# Antibody substitutions against a ribosomal subunit interface protein

The target is a ribosomal subunit interface protein from the Parcubacteria group.

Target sequence: MKINIKATNMKLTPAINTYVEEKVNRLHKFIVVTDPESVYADVEIGKTSKHYQDGEVFRAEINVHIAGKLLRAVSEKDDLYAAIDEIKDEAARQINSEKGKERTMTKKGESKLKGILKEFDENEE

Starting antibody Fv, numbered sequentially along each chain: VH: EVQLQQSGPELVKPGASVKISCKASGYTFTNYYMNWVKQSHGKSLEWIGDIDPGDGDTSYNQKFKARATLTVDKSSSTAYMELRSLTSEDSAVYYCVKGAGKKYLSFIMAVWGTGTTVTVSS VL: DIVMTQSPASLAVSLGQRATISCRASKSEYFYGVSLVHWYQQKPGQPPKLLIYLEKFLVSGVPVRFSGSGSGTDFTLNIHPVEEEDVATYYCQHKNYLSGTFGSGTKLEIK

In silico complex, binder last:
């Protein structure tokens, strides 16, 4: 998945860059599309430094673009890596929720469910 | 035949840690999520979390996130759950549970391990 | 998180009759037209065993006298006809990527 990373009021170190890429790339396990170029993420990390003197608050934001849909998550924590973990978890939750919002199925949805049931039988046989 | 053989009973003191093993056989270990479940008092079931053995990615129930660590050893097809800062409320049977697959099957827990009894006593 | 409210806590049924076990989810969550709700059987001294996945689909080898259904946030497990080997505790579960909430269990006995 293509990932664009921006840092604000802080440096984007190689360690931070790698952590964001590894965590956000794990979202691909929840994403099913016919065109892989229709999937990308914009990530912004930064300090909220203008209002804090004794402790730092880190902000992380992700915008995941999936076939013309936009999913957004934001977190503020006293630990940058915790903020990154939270936006990844929330993005994963939203990806799953978007797939399953309606009880009524299309013909495509029915075919997909049939394939899921078949795979279950093969895997657990 | 799918089998999940867990380590034996643990008797531990409050404040200690425990690490439970789950040896998988009869399937390709890295193709299925491994879940962990707590059963208190022979009744209440609580999902602790899961791990993708392929890349080590974990998800945790918020209740356990501060104290639980899930890991795998791919070379031995073994999953581990460590639980720290134990109290009497942690006395329970702990299960590893093989998922039904990844992606569209990631929501289904299919085969349960033998269980490991943990007793926390003063 | 989704809360699963299971009832009754215990149930005594005559052999050959129908047992009905209910679960209610605090909200709906669908996956390709079915709910992410599963049913487990736990016989005394044994680990739980998956019976039904994704609301209503039987695991291969589970007797057809077990069935699952759902409407909105209400889910049921039916056992008909009840047999002696069905003496167990039954649990519903809602599972997504970040949670896996179980009902409190229903102990089935033969009267």

Every structure and effect described here is computed, and none rests on a binding measurement.

## CDR-L1, CDR-H3 and CDR-L3

The first step is light V34L, in CDR-L1, where Val34 rests against target Leu113. Predicted affinity falls sharply, and the starting design remains the running best. The variant cannot be placed reliably on the target, so its contacts are unknown. Leucine reaches farther than valine and branches differently, which may be more than this spot can accommodate.

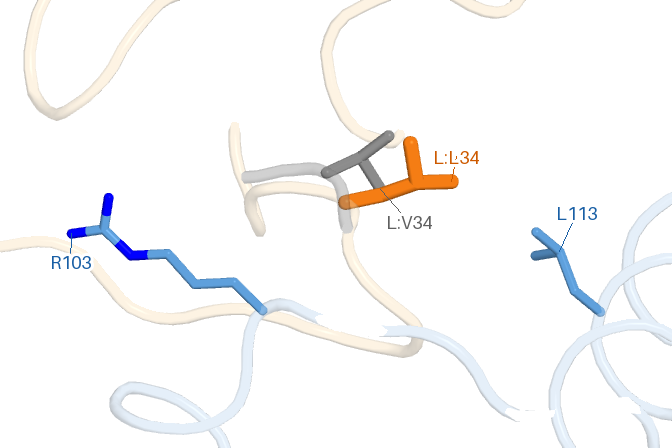
Light V34L beside target Arg103 and Leu113, with the old side chain in gray, the new one in orange and target residues in blue. These views use one predicted model apiece and draw its polar contacts as dashes; the discussion ignores those that don't recur across predictions.

Heavy S106R replaces a CDR-H3 serine that has no consistent contact with the target. The substitution is favored by the calculation and is carried forward. Arg106 only grazes target Lys29 and Phe30, but its surroundings change: heavy Phe107 moves from target Asn96 to Lys99, light Glu29 forms a salt bridge with that lysine, and light Tyr32 meets target Gly109. The benefit probably comes from this rearrangement more than from the arginine's own contacts.

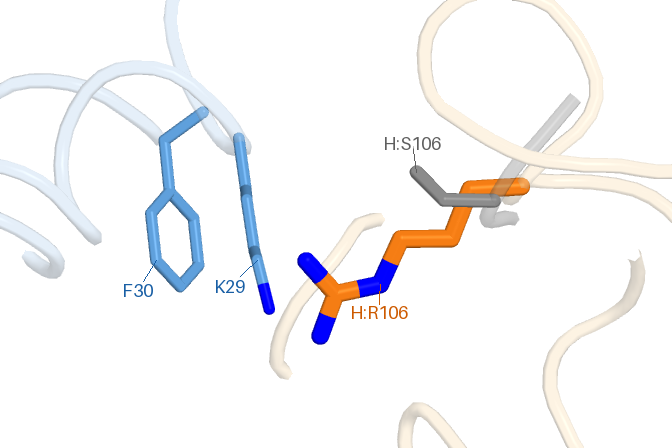
Heavy S106R with target Lys29 and Phe30.

Light Y97F removes the hydroxyl from a CDR-L3 tyrosine that lies against target Phe30 and Val32 and makes a backbone hydrogen bond to target Asn96. Predicted affinity increases, and this variant becomes the running best. Phe97 retains those interactions and also packs against target Asn96 and Lys99. A plain aromatic ring plausibly settles better among nonpolar neighbors, with no hydroxyl to strip of water.

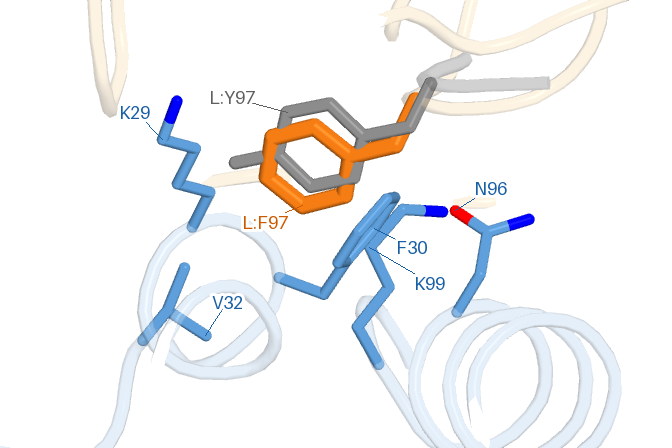
Light Y97F among target Lys29, Phe30, Val32, Asn96 and Lys99.

## Contacts with target Lys29, Lys99 and Phe120

In CDR-H2, heavy D52R reverses the charge of an aspartate that forms a salt bridge with target Lys29. The predicted effect is strongly negative, and the substitution is dropped. No dependable model of the complex emerges. Losing the salt bridge and putting a long, positive side chain beside a lysine are both likely costs.

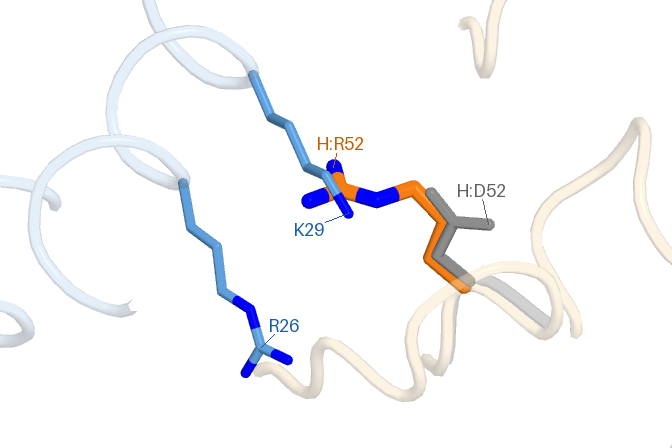
Heavy D52R, laid onto the earlier design's pose, with target Arg26 and Lys29.

Light E29D shortens the CDR-L1 glutamate that pairs with target Lys99. Predicted affinity is essentially unchanged, so the running best keeps Glu29. Aspartate makes the same salt bridge, while heavy Tyr104 loses touch with target Val32. The flexible lysine can apparently reach an acid of either length.

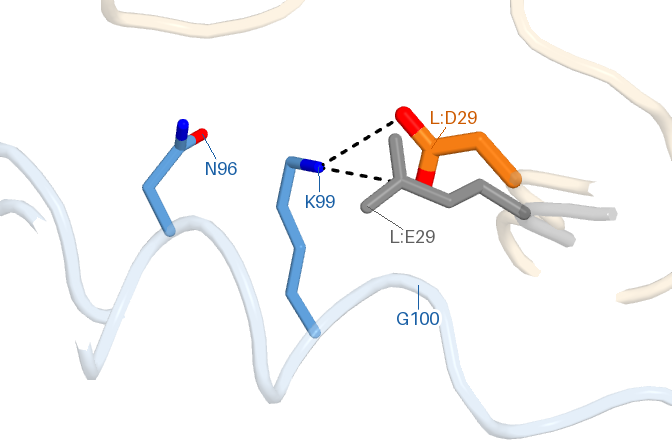
Light E29D near target Asn96, Lys99 and Gly100.

Heavy D52Y puts an aromatic ring in place of the aspartate paired with target Lys29. It is strongly disfavored by the calculation and is set aside. Here too the variant has no well-defined placement on the target. Tyrosine is neutral, so the trouble at this position seems to extend beyond charge repulsion to the missing acid, the added bulk or both.

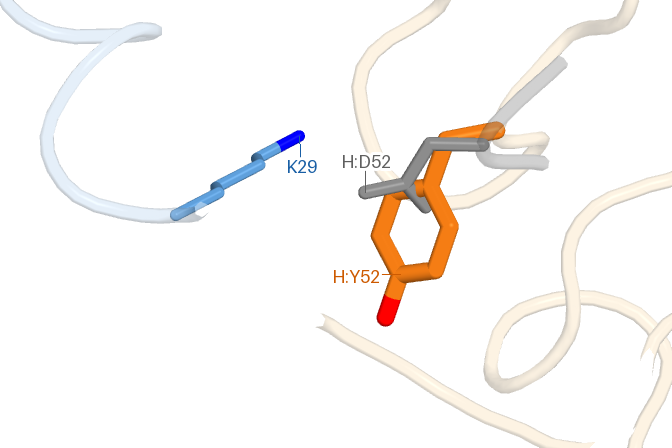
Heavy D52Y with target Lys29.

The next step, heavy L105I, alters a CDR-H3 leucine that packs against target Glu119 and Phe120. Predicted affinity decreases, and the leucine stays. Ile105 keeps Phe120 but trades Glu119 for target Ile116, and light Tyr53 gains a hydrogen bond to target Asp121. Meanwhile heavy Ala100 loses its backbone hydrogen bond to target Asn123, heavy Ala110 leaves target Glu124, and light Leu50 leaves Phe120. Branching nearer the backbone may shift the loop enough to loosen its fit along this helix.

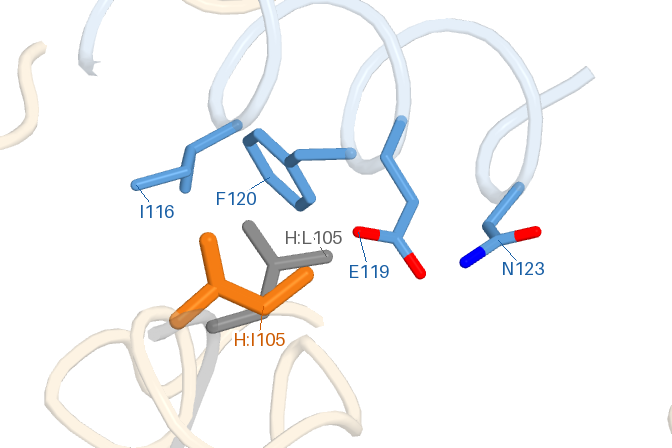
Heavy L105I with target Ile116, Glu119, Phe120 and Asn123.

## The light chain around target Asn96

Light E29D + N96D changes CDR-L1 and CDR-L3 together. Light Glu29 pairs with target Lys99, and light Asn96 packs against and hydrogen-bonds to the target's own Asn96. Predicted affinity rises, and both substitutions enter the running best. Each aspartate preserves its predecessor's contacts, although light Tyr30 loses a backbone hydrogen bond to target Gly100 and its contact with target Glu102.

Since E29D alone made little difference, N96D is the likelier source of the gain, either by itself or in combination. The contacts do not explain the improvement. One possibility is that an extra negative charge suits a region bearing target Lys99 and Arg103.

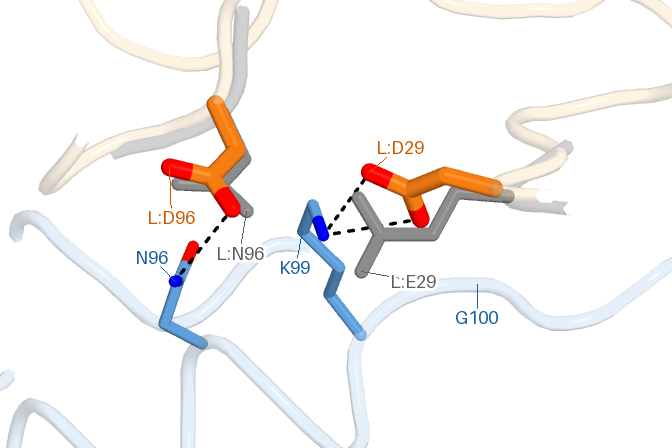
Light E29D + N96D with target Asn96, Lys99 and Gly100.

Light D96Q then exchanges the new aspartate, hydrogen-bonded to target Asn96, for a longer, neutral amide. Predicted affinity drops steeply, and Asp96 is retained. Gln96 merely brushes target Asn96 and Arg103. The salt bridge from light Asp29 to target Lys99 disappears, as do the contacts of light Phe31 with target Val32 and light Phe57 with target Leu113, though heavy Asp55 gains a backbone hydrogen bond to target Arg26. Asparagine and aspartate both make the hydrogen bond that glutamine misses, which suggests that length matters here as well as charge.

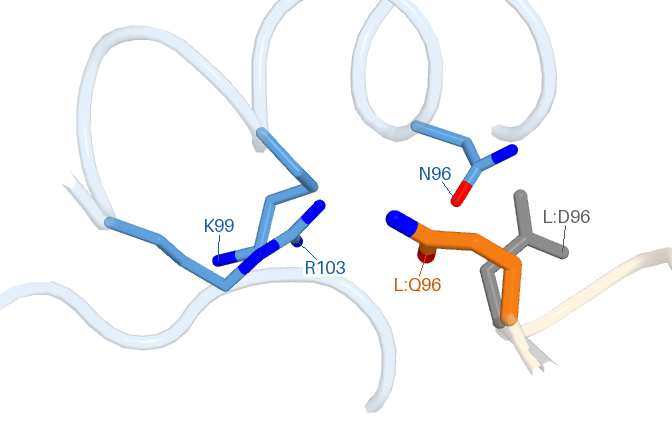
Light D96Q with target Asn96, Lys99 and Arg103.

## CDR-H2 opposite target Arg26 and Lys29

Heavy Asp55 also forms a salt bridge with target Lys29, and heavy D55L makes it nonpolar. The substitution is predicted to be very harmful and is not kept. Leu55 finds no lasting partner, and heavy Asp52 loses its own bridge to Lys29. Farther away, light Tyr32 gains a backbone hydrogen bond to target Gly100. The neighboring aspartates appear to hold the lysine cooperatively, so that removing one undermines the other.

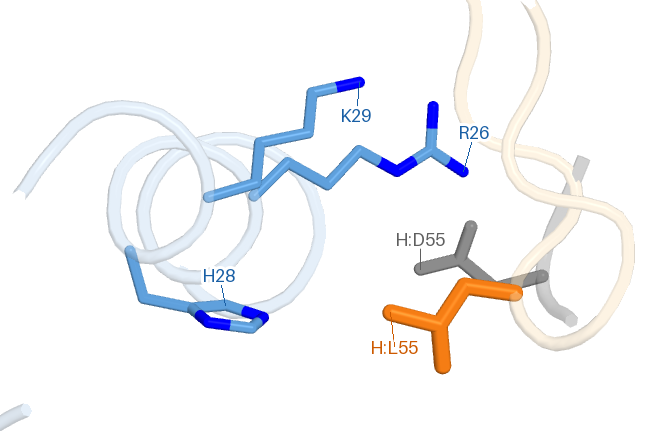
Heavy D55L near target Arg26, His28 and Lys29.

Heavy D57F replaces an aspartate that lies against target Arg26 and Lys29 and forms salt bridges with these and with target Lys88. The predicted effect is negative, leaving the running best as it was. Phe57 packs against target Arg26, Lys29 and Phe30, and heavy Arg106 gains a hydrogen bond to the Lys29 backbone. The ring thus finds room, but its packing seems a poor exchange for charge pairing in so basic a patch.

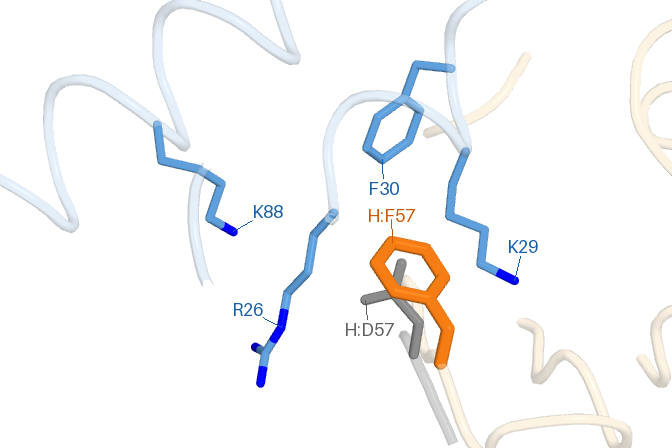
Heavy D57F with target Arg26, Lys29, Phe30 and Lys88.

With heavy D52Q, the aspartate bridging to target Lys29 becomes an uncharged but polar residue. Predicted affinity decreases greatly, and the variant is discarded. Its position on the target is uncertain, so no contacts can be assigned. The result suggests that polarity alone cannot stand in for a short carboxylate.

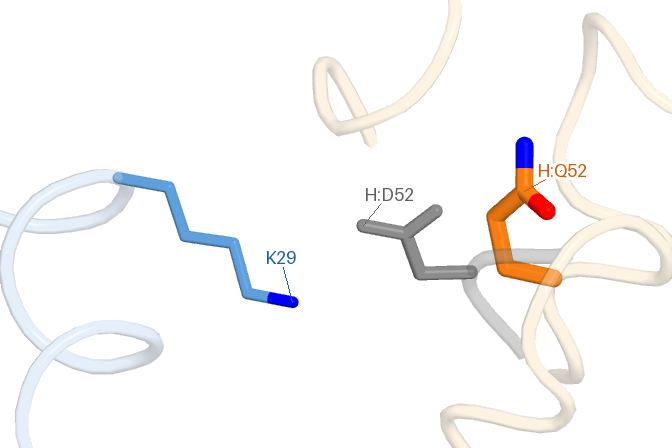
Heavy D52Q with target Lys29.

Heavy D52Y returns on a running best that now includes light Asp29 and Asp96, with heavy Asp52 still paired to target Lys29. Once more the calculation disfavors it heavily, and it is dropped. This time a complex can be modelled, and Tyr52 lies against Lys29 without a salt bridge. Heavy Leu105 and Arg106 pick up target Ile116 and Phe30, respectively. However, heavy Lys98 loses its salt bridge to target Glu124, heavy Ala110 leaves the same residue, and light Val59 leaves target Phe120. Every replacement tried for Asp52 is both larger and nonacidic, so the costs of size and charge cannot be separated.

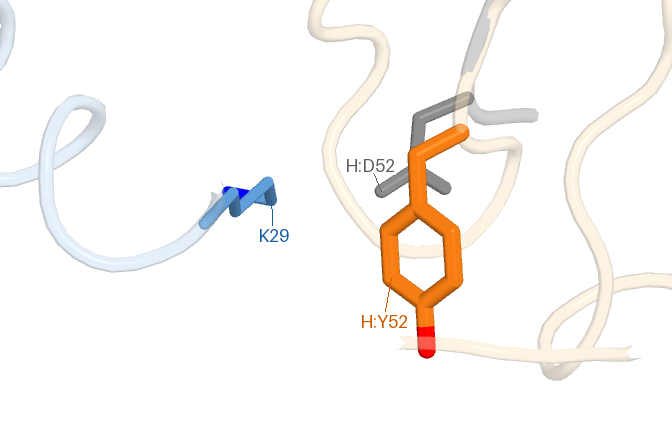
Heavy D52Y beside target Lys29.

## CDR-L2 and CDR-L1 near target Ile116

Light L54I changes a CDR-L2 leucine that only skims target Leu113 and Ile116. It is predicted to be harmless but no help, and is not adopted. Ile54 still skims Ile116. Elsewhere, heavy Lys103 meets target Val32 as light Phe31 leaves it, and light Tyr32 gains packing and a backbone hydrogen bond with target Gly100. So marginal a contact probably has little reason to prefer one isomer.

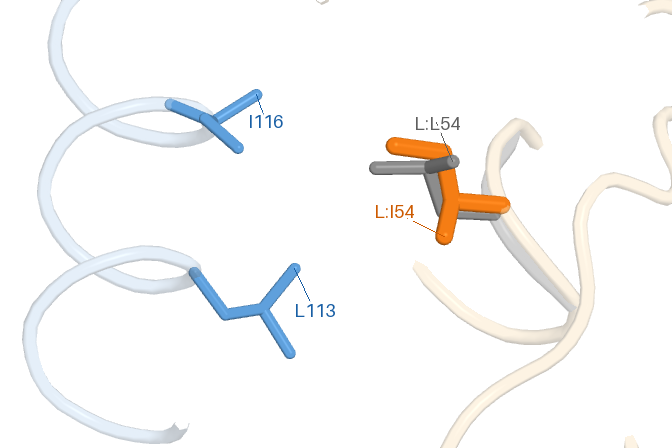
Light L54I with target Leu113 and Ile116.

Light Y32F takes the hydroxyl from a CDR-L1 tyrosine lying along target Gly109, Lys112 and Ile116. Predicted affinity holds about level, and the running best keeps the tyrosine. Phe32 touches the same residues, implying that the ring does the work and the hydroxyl is dispensable.

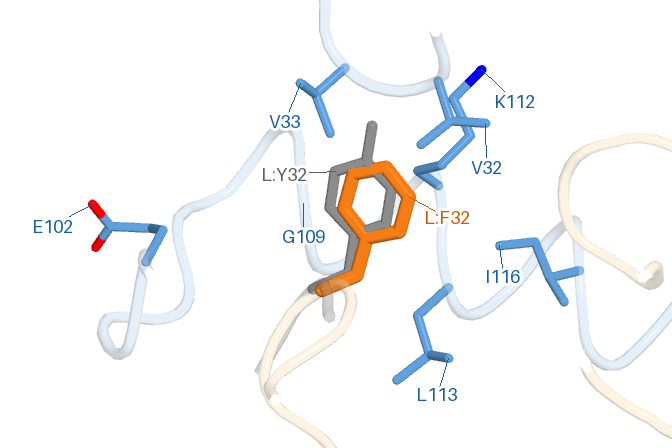
Light Y32F with target Val32, Val33, Glu102, Gly109, Lys112, Leu113 and Ile116.

Next door, light F31R replaces a phenylalanine that packs against target Val32 and Ile116. Predicted affinity falls, and Phe31 stays. Arg31 instead lies against target Lys101 and hydrogen-bonds to the backbone of target Asn96. Heavy Leu105 and light Tyr32 gain contacts with the vacated Ile116 and Val32, respectively, but target Lys99 loses both heavy Phe107 and light Asp29, and heavy Ala110 leaves target Glu124. The arginine probably suffers from abandoning a nonpolar site and bringing positive charge among lysines.

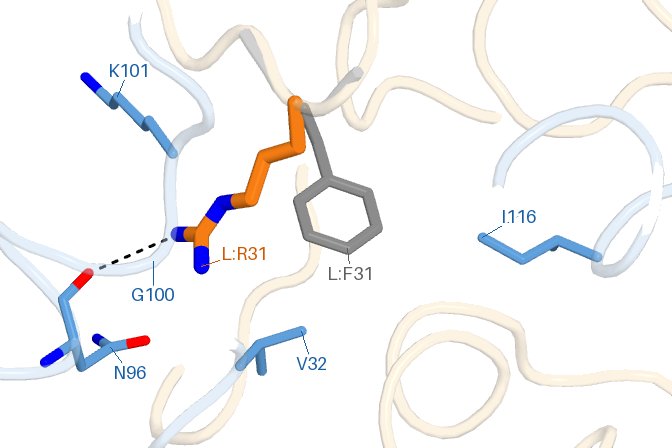
Light F31R with target Val32, Asn96, Gly100, Lys101 and Ile116.

## The interface as a whole

The best design overall carries heavy S106R and light E29D + N96D + Y97F. Its predicted affinity is far higher than that of the starting design, and its interface is modelled with confidence.

Final sequence: VH: EVQLQQSGPELVKPGASVKISCKASGYTFTNYYMNWVKQSHGKSLEWIGDIDPGDGDTSYNQKFKARATLTVDKSSSTAYMELRSLTSEDSAVYYCVKGAGKKYLRFIMAVWGTGTTVTVSS VL: DIVMTQSPASLAVSLGQRATISCRASKSDYFYGVSLVHWYQQKPGQPPKLLIYLEKFLVSGVPVRFSGSGSGTDFTLNIHPVEEEDVATYYCQHKDFLSGTFGSGTKLEIK

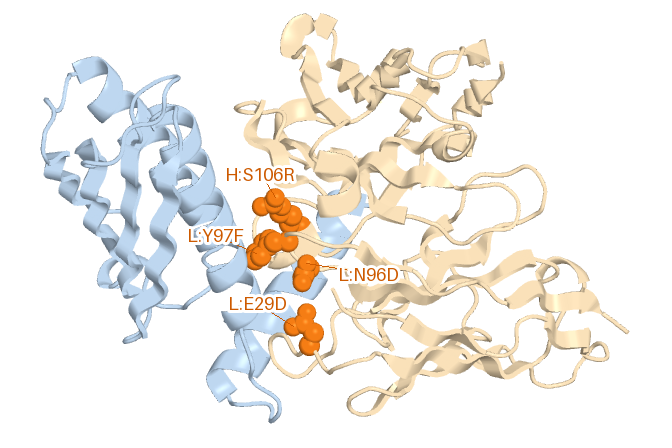
The whole final complex, with the target in pale blue, the antibody in pale orange and the side chains that differ from the start as orange spheres.

The predictions favor acids opposite the target's basic residues. Heavy Asp52, Asp55 and Asp57 converge on target Lys29, and Asp57 also reaches target Arg26 and Lys88. Light position 29 can meet target Lys99 with either acid, while light position 96 does best with a short side chain that hydrogen-bonds to target Asn96, apparently aspartate above all.

On the nonpolar surfaces, the predictions favor close-fitting hydrophobic side chains: light Phe97 at target Phe30 and Val32, light Phe31 at target Val32 and Ile116, light Val34 at target Leu113, and heavy Leu105 at target Phe120. Tyrosine and phenylalanine serve equally at light position 32. Heavy Ile108 and light Leu50, Tyr53 and Val59 also surround target Phe120, though they are untested. Arginine is preferred to serine at heavy position 106, probably for indirect reasons.

The calculations argue against removing the CDR-H2 acids, lengthening the side chains at light positions 34 and 96, moving the branch of heavy Leu105, or putting a positive charge in place of light Phe31.